Q: The target is the MepB protein from Bacillota: MDDKNFIRYIGDYRVHDSSIETILQNEDIIQVYLISNENEKIIVTFIDVKSMKSNRPEGMILYSISEMKEQPPFRKFIFVNWDEDNDASLEIIAKDCIFNN

The starting antibody Fv, numbered sequentially along each chain, is: VH: EVQLQESGPSLVKPSQTLSLTCSVTGDSITSGPWSWIRKFPGNKLEYMGYIGYRGKASYHPSLKSRISITRDTSKNQYYLQLNSVTTEDTATYYCARTNGPYWGQGTSVTVSS VL: DIVLTQSPATLSVTPGDSVSLSCRASQSLSNFLHWYQQKSHESPRLLIKYASVSVSGIPSRFSGSGSGTDFTLSINSVETEDFGMYFCQQIYKKLGTFGGGTKLEIK

Predicted complex (target, then binder):
Amino acid sequence: MDDKNFIRYIGDYRVHDSSIETILQNEDIIQVYLISNENEKIIVTFIDVKSMKSNRPEGMILYSISEMKEQPPFRKFIFVNWDEDNDASLEIIAKDCIFNN
Amino acid sequence: EVQLQESGPSLVKPSQTLSLTCSVTGDSITSGPWSWIRKFPGNKLEYMGYIGYRGKASYHPSLKSRISITRDTSKNQYYLQLNSVTTEDTATYYCARTNGPYWGQGTSVTVSS
Amino acid sequence: DIVLTQSPATLSVTPGDSVSLSCRASQSLSNFLHWYQQKSHESPRLLIKYASVSVSGIPSRFSGSGSGTDFTLSINSVETEDFGMYFCQQIYKKLGTFGGGTKLEIK
Repeated sequence: MDDKNFIRYIGDYRVHDSSIETILQNEDIIQVYLISNENEKIIVTFIDVKSMKSNRPEGMILYSISEMKEQPPFRKFIFVNWDEDNDASLEIIAKDCIFNN
Repeated sequence: EVQLQESGPSLVKPSQTLSLTCSVTGDSITSGPWSWIRKFPGNKLEYMGYIGYRGKASYHPSLKSRISITRDTSKNQYYLQLNSVTTEDTATYYCARTNGPYWGQGTSVTVSS
Repeated sequence: DIVLTQSPATLSVTPGDSVSLSCRASQSLSNFLHWYQQKSHESPRLLIKYASVSVSGIPSRFSGSGSGTDFTLSINSVETEDFGMYFCQQIYKKLGTFGGGTKLEIK
């Protein structure tokens, strides 16, 4: 991870070892559905989305969701892949991020 | 109900290869990353490395030249191989779910002539 | 490399005392730190995950606090079964490393 651009982790401990179940987009809102390693459903909602860059993100197992430096008013979110051996990825730039329990 | 059990020799001679097996029950070894950790005399823990969800291993830099972690998904086992051992490798070796609560009971290995 | 410094190395107490054990990191970990207990002839037992999150089956007298570089494990009213070694582990990096440990022993 790029420590010098790192701001914070998003969510709580359930994000670690979770997987991306599905990604739903409606206009400038993106909802990322996660399932924890204890089968809890978690929704991360991104609001006023500027961009989404992805490569086969569904099924990716997360180490974390990391917020990285970005020009205000936008915020950059990296879904950190647990596996270093595959190129699955998800990056979202948006104005806001809501973590639902 | 996930259980891990280490097995292998308790005595290894210097310069030989230490080979240990971790048998996992109650879950598939493809469902998580799995680690090897050792405890030296004097109660110091060293994280040796892990094997990831897709079978790629990563190792502590101090061991990188002589460690190998592999798995056999059909046996639900993963393995430690430590080459060119010295008496400094005398320790209790644990297998464990990476960052998780499940640990084996440990196996004591002495490196001695 | 992330270095975890645990202090004190040894803590001698009487059952019933309340104690705090320190773990300091060489860089910020956010809350990516676990606490373990290890008694003689046993495997490490996870006590606290993510700096402060309770683990099922662990007595409520164990609690964790801190974030960033400064972390504390607290034991409220030490019981005789609590004597042993205590380790912190950083999980900020995938190659998680351990602190040097604190030995909790009877005075």

A: All structures and binding outcomes here are computed predictions, not measurements.

Q: Is the first candidate, heavy-chain Ser58Arg with light-chain Ser30Glu and Tyr92Phe, positive, negative or null for predicted affinity?

A: Positive, most likely, and it becomes the best design so far. Arg58 forms salt bridges with target Glu84 and Asp85, where serine only grazed Glu84. Glu30 keeps serine's contact with target Tyr9, hydrogen-bonds to its backbone and reaches the oppositely charged Arg8. Phe92 stays on target Tyr9, trading a hydrogen bond to Asp3 for contact with Phe6 and a backbone bond to Tyr9.

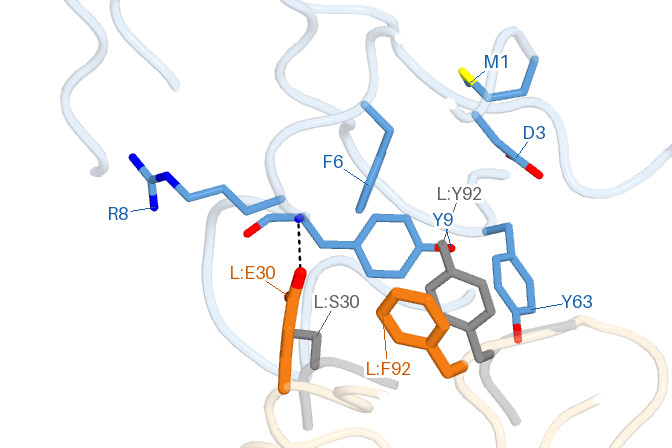
Light-chain Tyr92Phe and Ser30Glu, old side chains gray and new orange, near target Asp3, Phe6, Arg8 and Tyr9 in blue. Throughout, dashed lines are the polar contacts of just the one model drawn; a bond that most other predictions lack is treated as absent in the text.

Q: Is heavy-chain Arg54Ala with light-chain Glu30Ser and Phe92Leu a downgrade from that design?

A: Yes, a large predicted downgrade. Ala54 loses the salt bridge to target Asp83, making only a backbone bond. Ser30 gives up target Arg8 and the bond to Tyr9, while Leu92 leaves target Phe6 and only brushes Tyr9.

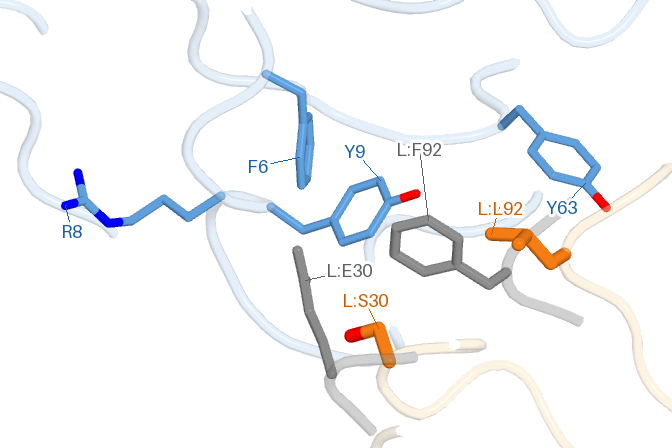
Light-chain Glu30Ser and Phe92Leu near target Phe6, Arg8 and Tyr9.

Q: Are heavy-chain Tyr50Thr and Tyr53Arg predicted to strengthen binding?

A: No, it appears weaker. The short Thr50 hardly reaches target Trp82. Arg53 turns a hydrogen bond with target Asp17 into a salt bridge and keeps Ile61, but leaves Trp82. Removing two rings from that tryptophan may be the cost.

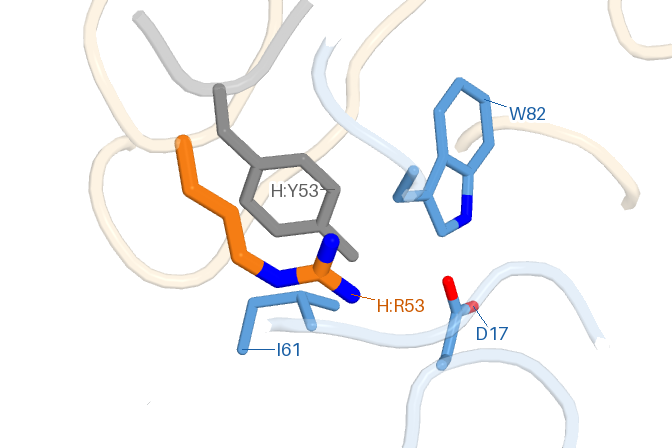
Heavy-chain Tyr53Arg near target Asp17, Ile61 and Trp82.

Q: How do heavy-chain Tyr53Lys and Asn99Arg with light-chain Tyr50Arg rate for predicted affinity?

A: Strongly negative, most likely. Previously, Tyr53 met target Asp17, Ile61 and Trp82, Asn99 grazed target His16, and light-chain Tyr50 lay against target Tyr13 and His16. The candidate cannot be placed reliably, so no new contacts explain the drop.

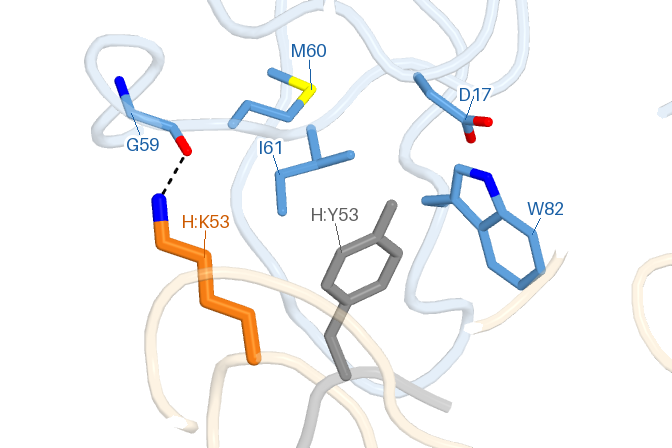
Heavy-chain Tyr53Lys with target Asp17, Ile61 and Trp82.

Q: Should light-chain Phe32Tyr, Ser54Leu and Leu95Ile count as a downgrade?

A: No, the prediction is essentially a lateral move, and they are not kept. Tyr32 rests on target Tyr9 as phenylalanine did, and positions 54 and 95 make no lasting target contact before or after.

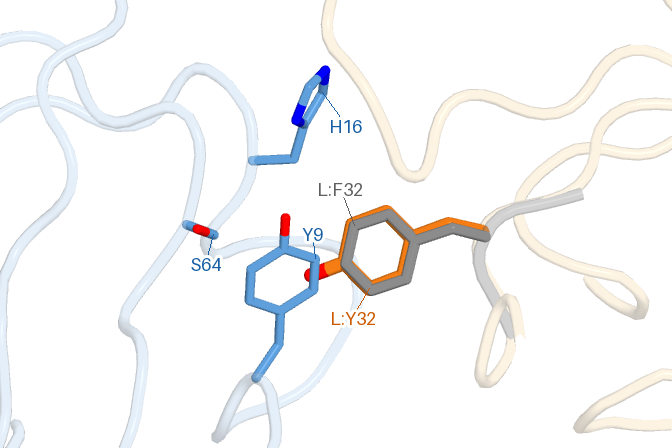
Light-chain Phe32Tyr near target Tyr9, His16 and Ser64.

Q: Is heavy-chain Tyr50Asn with light-chain Phe32Met predicted to bind more strongly?

A: No, it appears to bind far more weakly. Met32 still touches target Tyr9, but Asn50 loses target Trp82, although heavy-chain Arg58 now contacts it. Together with the threonine result, this suggests heavy-chain position 50 needs a ring.

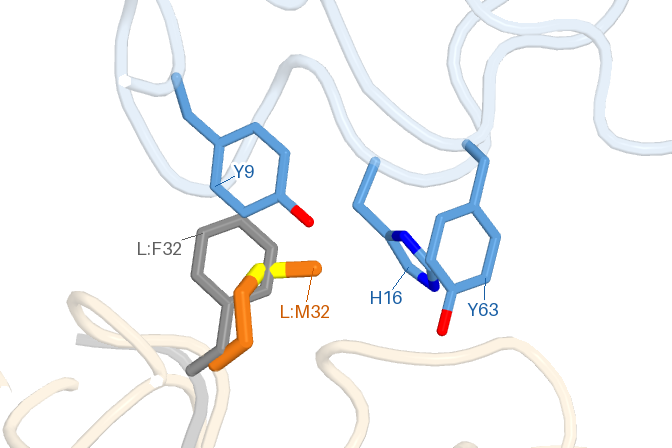
Light-chain Phe32Met near target Tyr9, His16 and Tyr63.

Q: Rate heavy-chain Tyr53Met with light-chain Phe32Trp for predicted affinity.

A: Positive, most likely, and both carry forward. Met53 loses the hydrogen bond to target Asp17 but keeps hydrophobic contact with Ile61 and Trp82. The larger Trp32 extends from target Tyr9 to His16, Tyr63 and Ser64. That wider coverage plausibly helps, though neither substitution is tested alone.

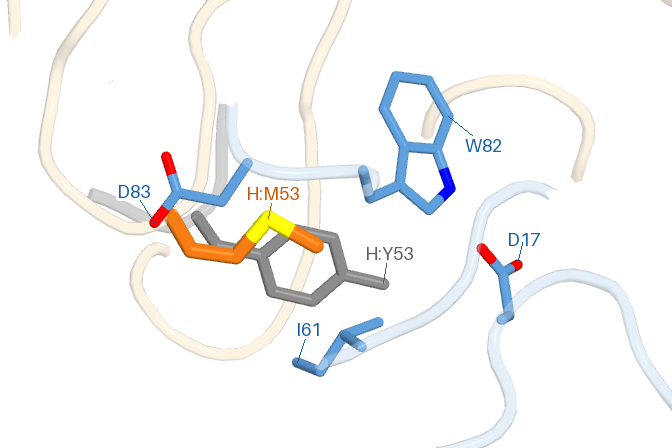
Heavy-chain Tyr53Met near target Asp17, Ile61 and Trp82.

Q: Is heavy-chain Met53Tyr with light-chain Glu30Ser and Phe92Tyr a downgrade from the best design so far?

A: Yes, a steep one in the prediction. Tyr53 regains the bond to target Asp17, and Tyr92 keeps phenylalanine's contacts. However, Ser30 lets go of target Arg8 and Tyr9, and heavy-chain Thr98 loses target Trp82, which may outweigh that bond.

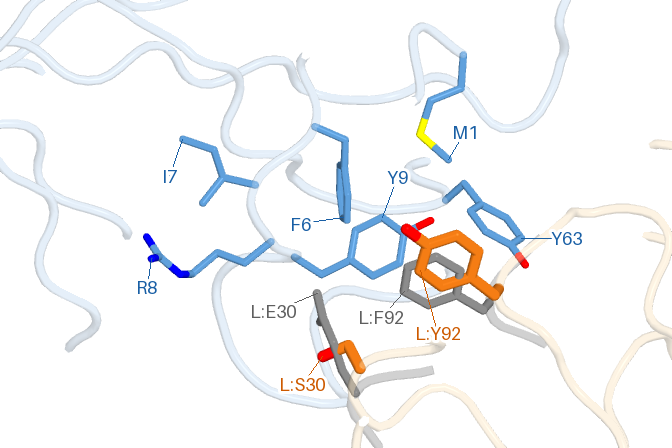
Light-chain Phe92Tyr and Glu30Ser near target Phe6, Arg8 and Tyr9.

Q: Is stronger binding expected from heavy-chain Pro33Leu with light-chain Trp32Glu and Phe92Pro?

A: No, it is predicted to be far weaker, with no trustworthy bound structure. Pro33 sat against target Trp82, and Trp32 and Phe92 both met target Tyr9, so two aromatic patches may be disturbed at once.

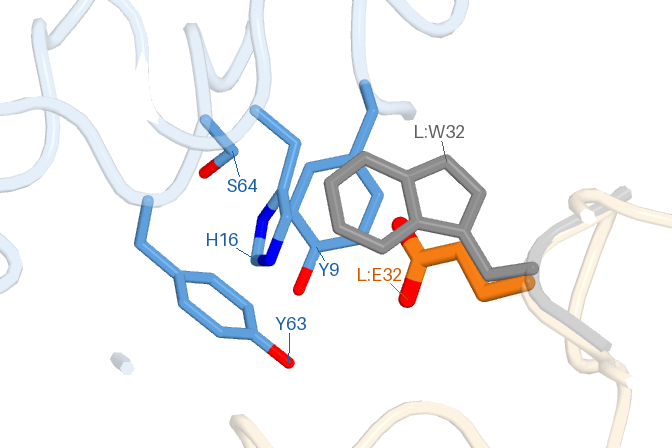
Light-chain Trp32Glu, laid onto the earlier design's pose, with target Tyr9, His16, Tyr63 and Ser64.

Q: Positive, negative or null for predicted affinity: heavy-chain Gly55Arg with light-chain Lys49Tyr and Lys94Trp?

A: Negative, most likely. Arg55 gains a backbone bond to target Asp85, and Tyr49 keeps target Tyr13. Trp94 still lies against target Tyr63 and Trp82, but loses lysine's salt bridge to Glu84 and its bonds to the Asn81 and Trp82 backbones. Bulk seems a poor replacement for that charged amine.

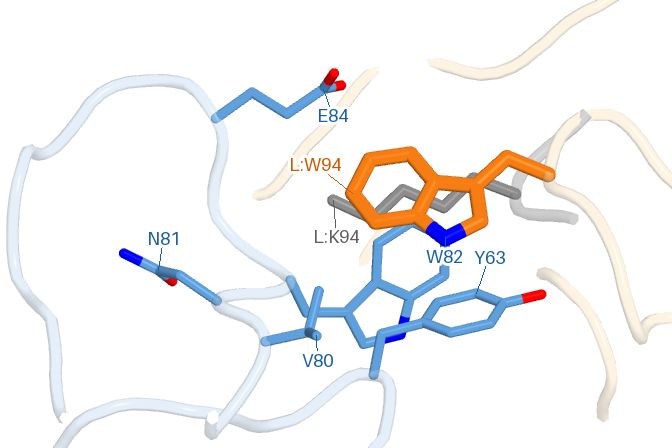
Light-chain Lys94Trp near target Tyr63, Asn81, Trp82 and Glu84.

Q: Would heavy-chain Tyr50Trp and Asn99Ser with light-chain Glu30Tyr be a downgrade?

A: Yes, a large predicted one. Trp50 keeps target Trp82 and adds Glu84, but Ser99 loses a hydrogen bond to target His16. Tyr30 touches target Tyr9 without glutamate's bond to its backbone or contact with Arg8.

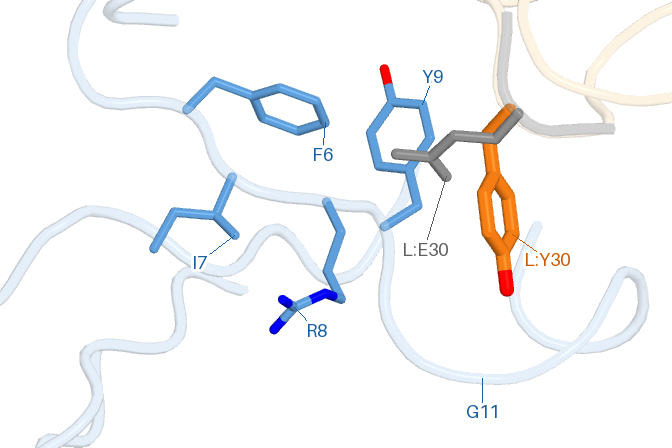
Light-chain Glu30Tyr near target Arg8 and Tyr9.

Q: Are light-chain Glu30Arg and Tyr50Ile predicted to tighten binding?

A: No, it appears far weaker, and the new contacts are too uncertain to read. Arg30 might repel target Arg8, which glutamate complemented, while Ile50 removes the ring that met target Tyr13 and His16.

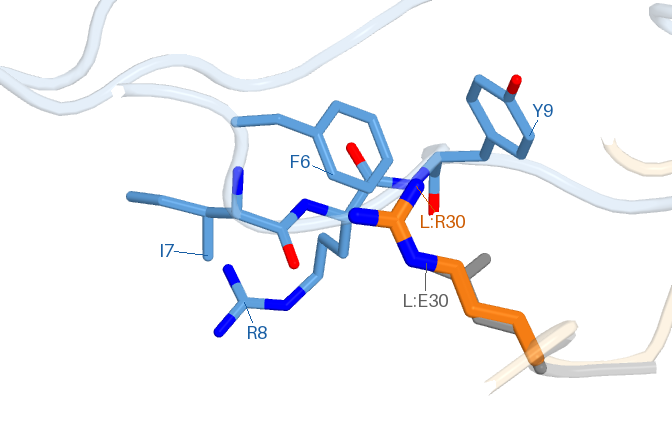
Light-chain Glu30Arg, laid onto the earlier design's pose, with target Arg8 and Tyr9.

Q: How do heavy-chain Arg54Tyr and Asn99Trp with light-chain Lys93Leu rate for predicted affinity?

A: Strongly negative, most likely. Tyr54 hydrogen-bonds to target Asn86 but loses the salt bridge to Asp83, and Leu93 loses the one to target Asp3. Trp99 trades its hydrogen bond to target His16 for packing against His16 and Trp82. The new contacts apparently cannot repay the lost ones.

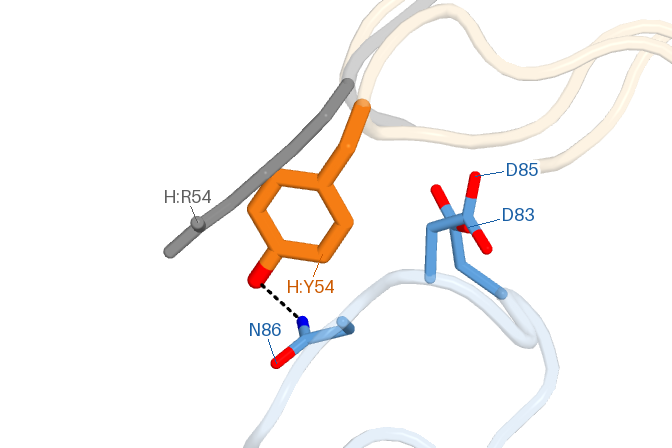
Heavy-chain Arg54Tyr near target Asp83, Asp85 and Asn86.

Q: Do heavy-chain Tyr50Phe, Arg54Lys and Arg58Leu amount to a downgrade?

A: No, a lateral move is predicted, and the best design so far stands. Phe50 keeps target Trp82, suggesting the hydroxyl is dispensable. Lys54 and Leu58 still touch target Asp83 and Glu84, respectively, without the arginines' salt bridges, so those bridges seem inessential.

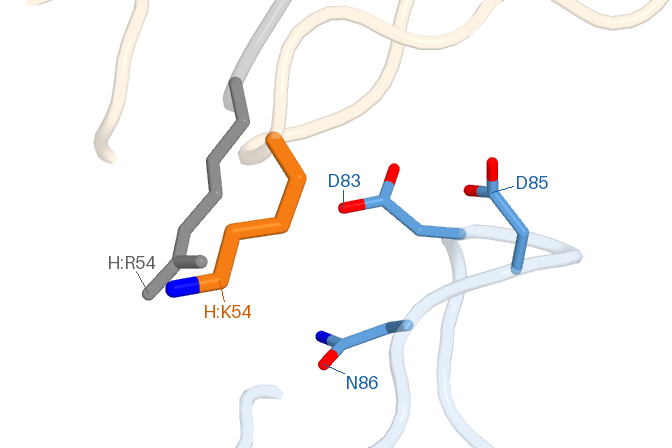
Heavy-chain Arg54Lys near target Asp83, Asp85 and Asn86.

Q: Is the candidate with heavy-chain Met53Arg and Lys56Ser plus light-chain Leu95Ile predicted to bind more strongly?

A: Yes, it appears to, and all three carry forward. Arg53 keeps target Ile61 and Trp82 and adds a salt bridge to Asp83, which heavy-chain Arg54 relinquishes. Earlier, alongside Thr50, this arginine paired with target Asp17 and missed Trp82, so its neighbors may matter. Ser56 keeps lysine's contacts with target Asp85 and adds a hydrogen bond. Position 95 still makes no steady contact.

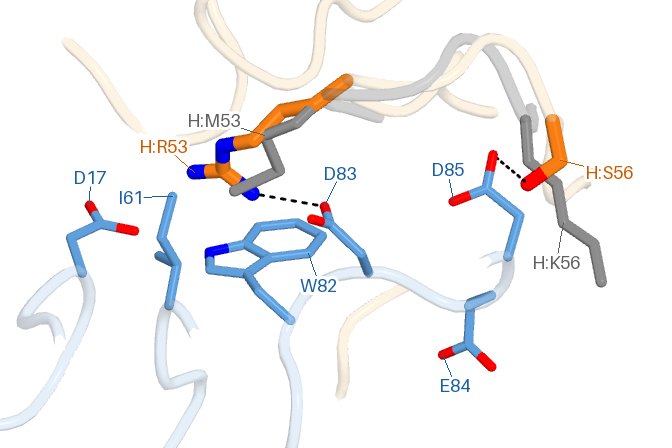
Heavy-chain Met53Arg and Lys56Ser near target Ile61, Trp82, Asp83 and Asp85.

Q: Rate heavy-chain Arg53Tyr and Ser56Lys with light-chain Glu30Ser for predicted affinity.

A: Strongly negative, most likely. Tyr53 swaps the bridge to target Asp83 for a hydrogen bond to Asp17, although heavy-chain Arg54 recovers that bridge. Lys56 loses the hydrogen bonds to target Asp85, and Ser30 drops away from target Arg8 and Tyr9.

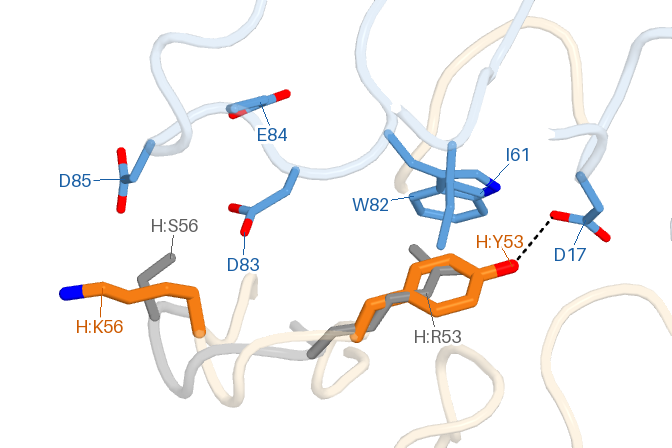
Heavy-chain Arg53Tyr and Ser56Lys near target Asp17, Trp82, Asp83 and Asp85.

Q: Should heavy-chain Gly55Leu with light-chain Ile91Leu be considered a downgrade?

A: Yes, a predicted downgrade. Position 55 still only skims target Asp85, and position 91 keeps its backbone bond to target Tyr63, so the contacts do not explain it.

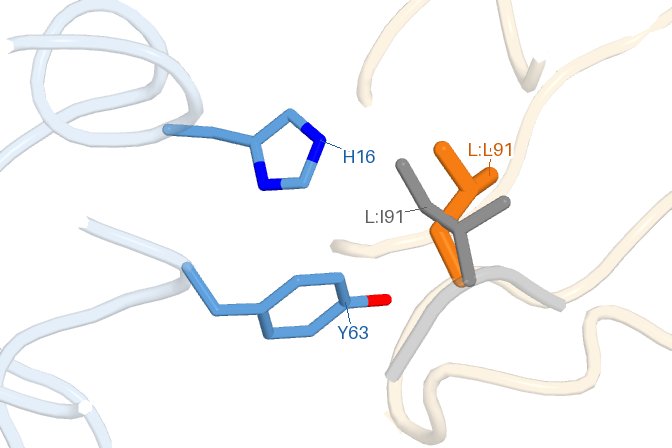
Light-chain Ile91Leu near target His16 and Tyr63.

Q: Are light-chain Trp32Thr and Lys94Leu expected to strengthen binding?

A: No, it is predicted to be far weaker, with no dependable placement. Threonine is probably too small to cover target Tyr9, His16, Tyr63 and Ser64 as tryptophan did. Leucine cannot reproduce lysine's salt bridge to target Glu84 or its bonds to the nearby backbone.

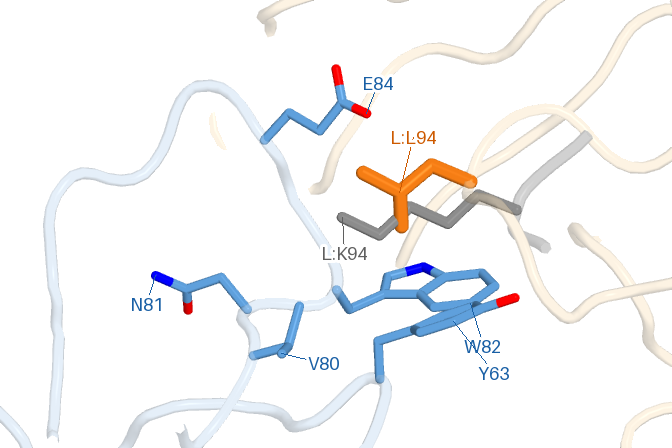
Light-chain Lys94Leu with target Tyr63, Asn81, Trp82 and Glu84.

Q: Which design is best overall?

A: It carries heavy-chain Tyr53Arg, Lys56Ser and Ser58Arg with light-chain Ser30Glu, Phe32Trp, Tyr92Phe and Leu95Ile. It is predicted to bind far better than the start, with a confidently modelled interface. Its sequence is: VH: EVQLQESGPSLVKPSQTLSLTCSVTGDSITSGPWSWIRKFPGNKLEYMGYIGRRGSARYHPSLKSRISITRDTSKNQYYLQLNSVTTEDTATYYCARTNGPYWGQGTSVTVSS VL: DIVLTQSPATLSVTPGDSVSLSCRASQSLENWLHWYQQKSHESPRLLIKYASVSVSGIPSRFSGSGSGTDFTLSINSVETEDFGMYFCQQIFKKIGTFGGGTKLEIK

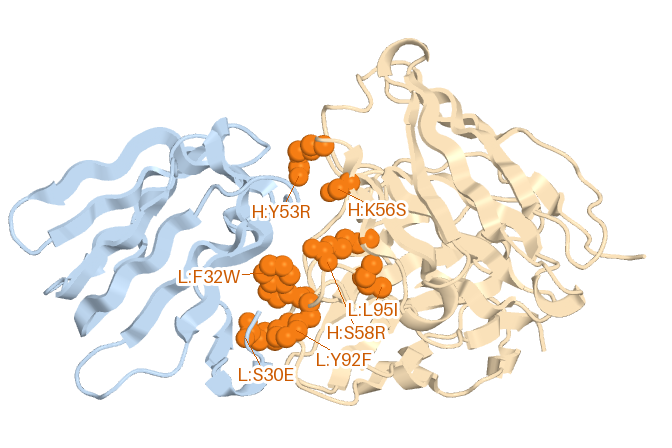
The final complex, target pale blue and binder pale orange, with side chains that differ from the start as orange spheres.

Q: What does this target want from a binder?

A: On the light chain, the predictions favor glutamate at 30 beside target Arg8, tryptophan at 32 and an aromatic ring at 92 around target Tyr9, and tyrosine at 50 against target Tyr13. Lysines at 93 and 94 pair with target Asp3 and Glu84.

On the heavy chain, they favor tyrosine or phenylalanine at 50 against target Trp82, with arginine at 53 and serine at 56 engaging target Asp83 and Asp85. Position 58 seems more tolerant.

They disfavor small polar residues at heavy-chain 50, hydrophobic replacements for light-chain Lys94, and losing light-chain Glu30, whose every replacement accompanies a large predicted drop. Because substitutions always come in groups, each preference remains an inference.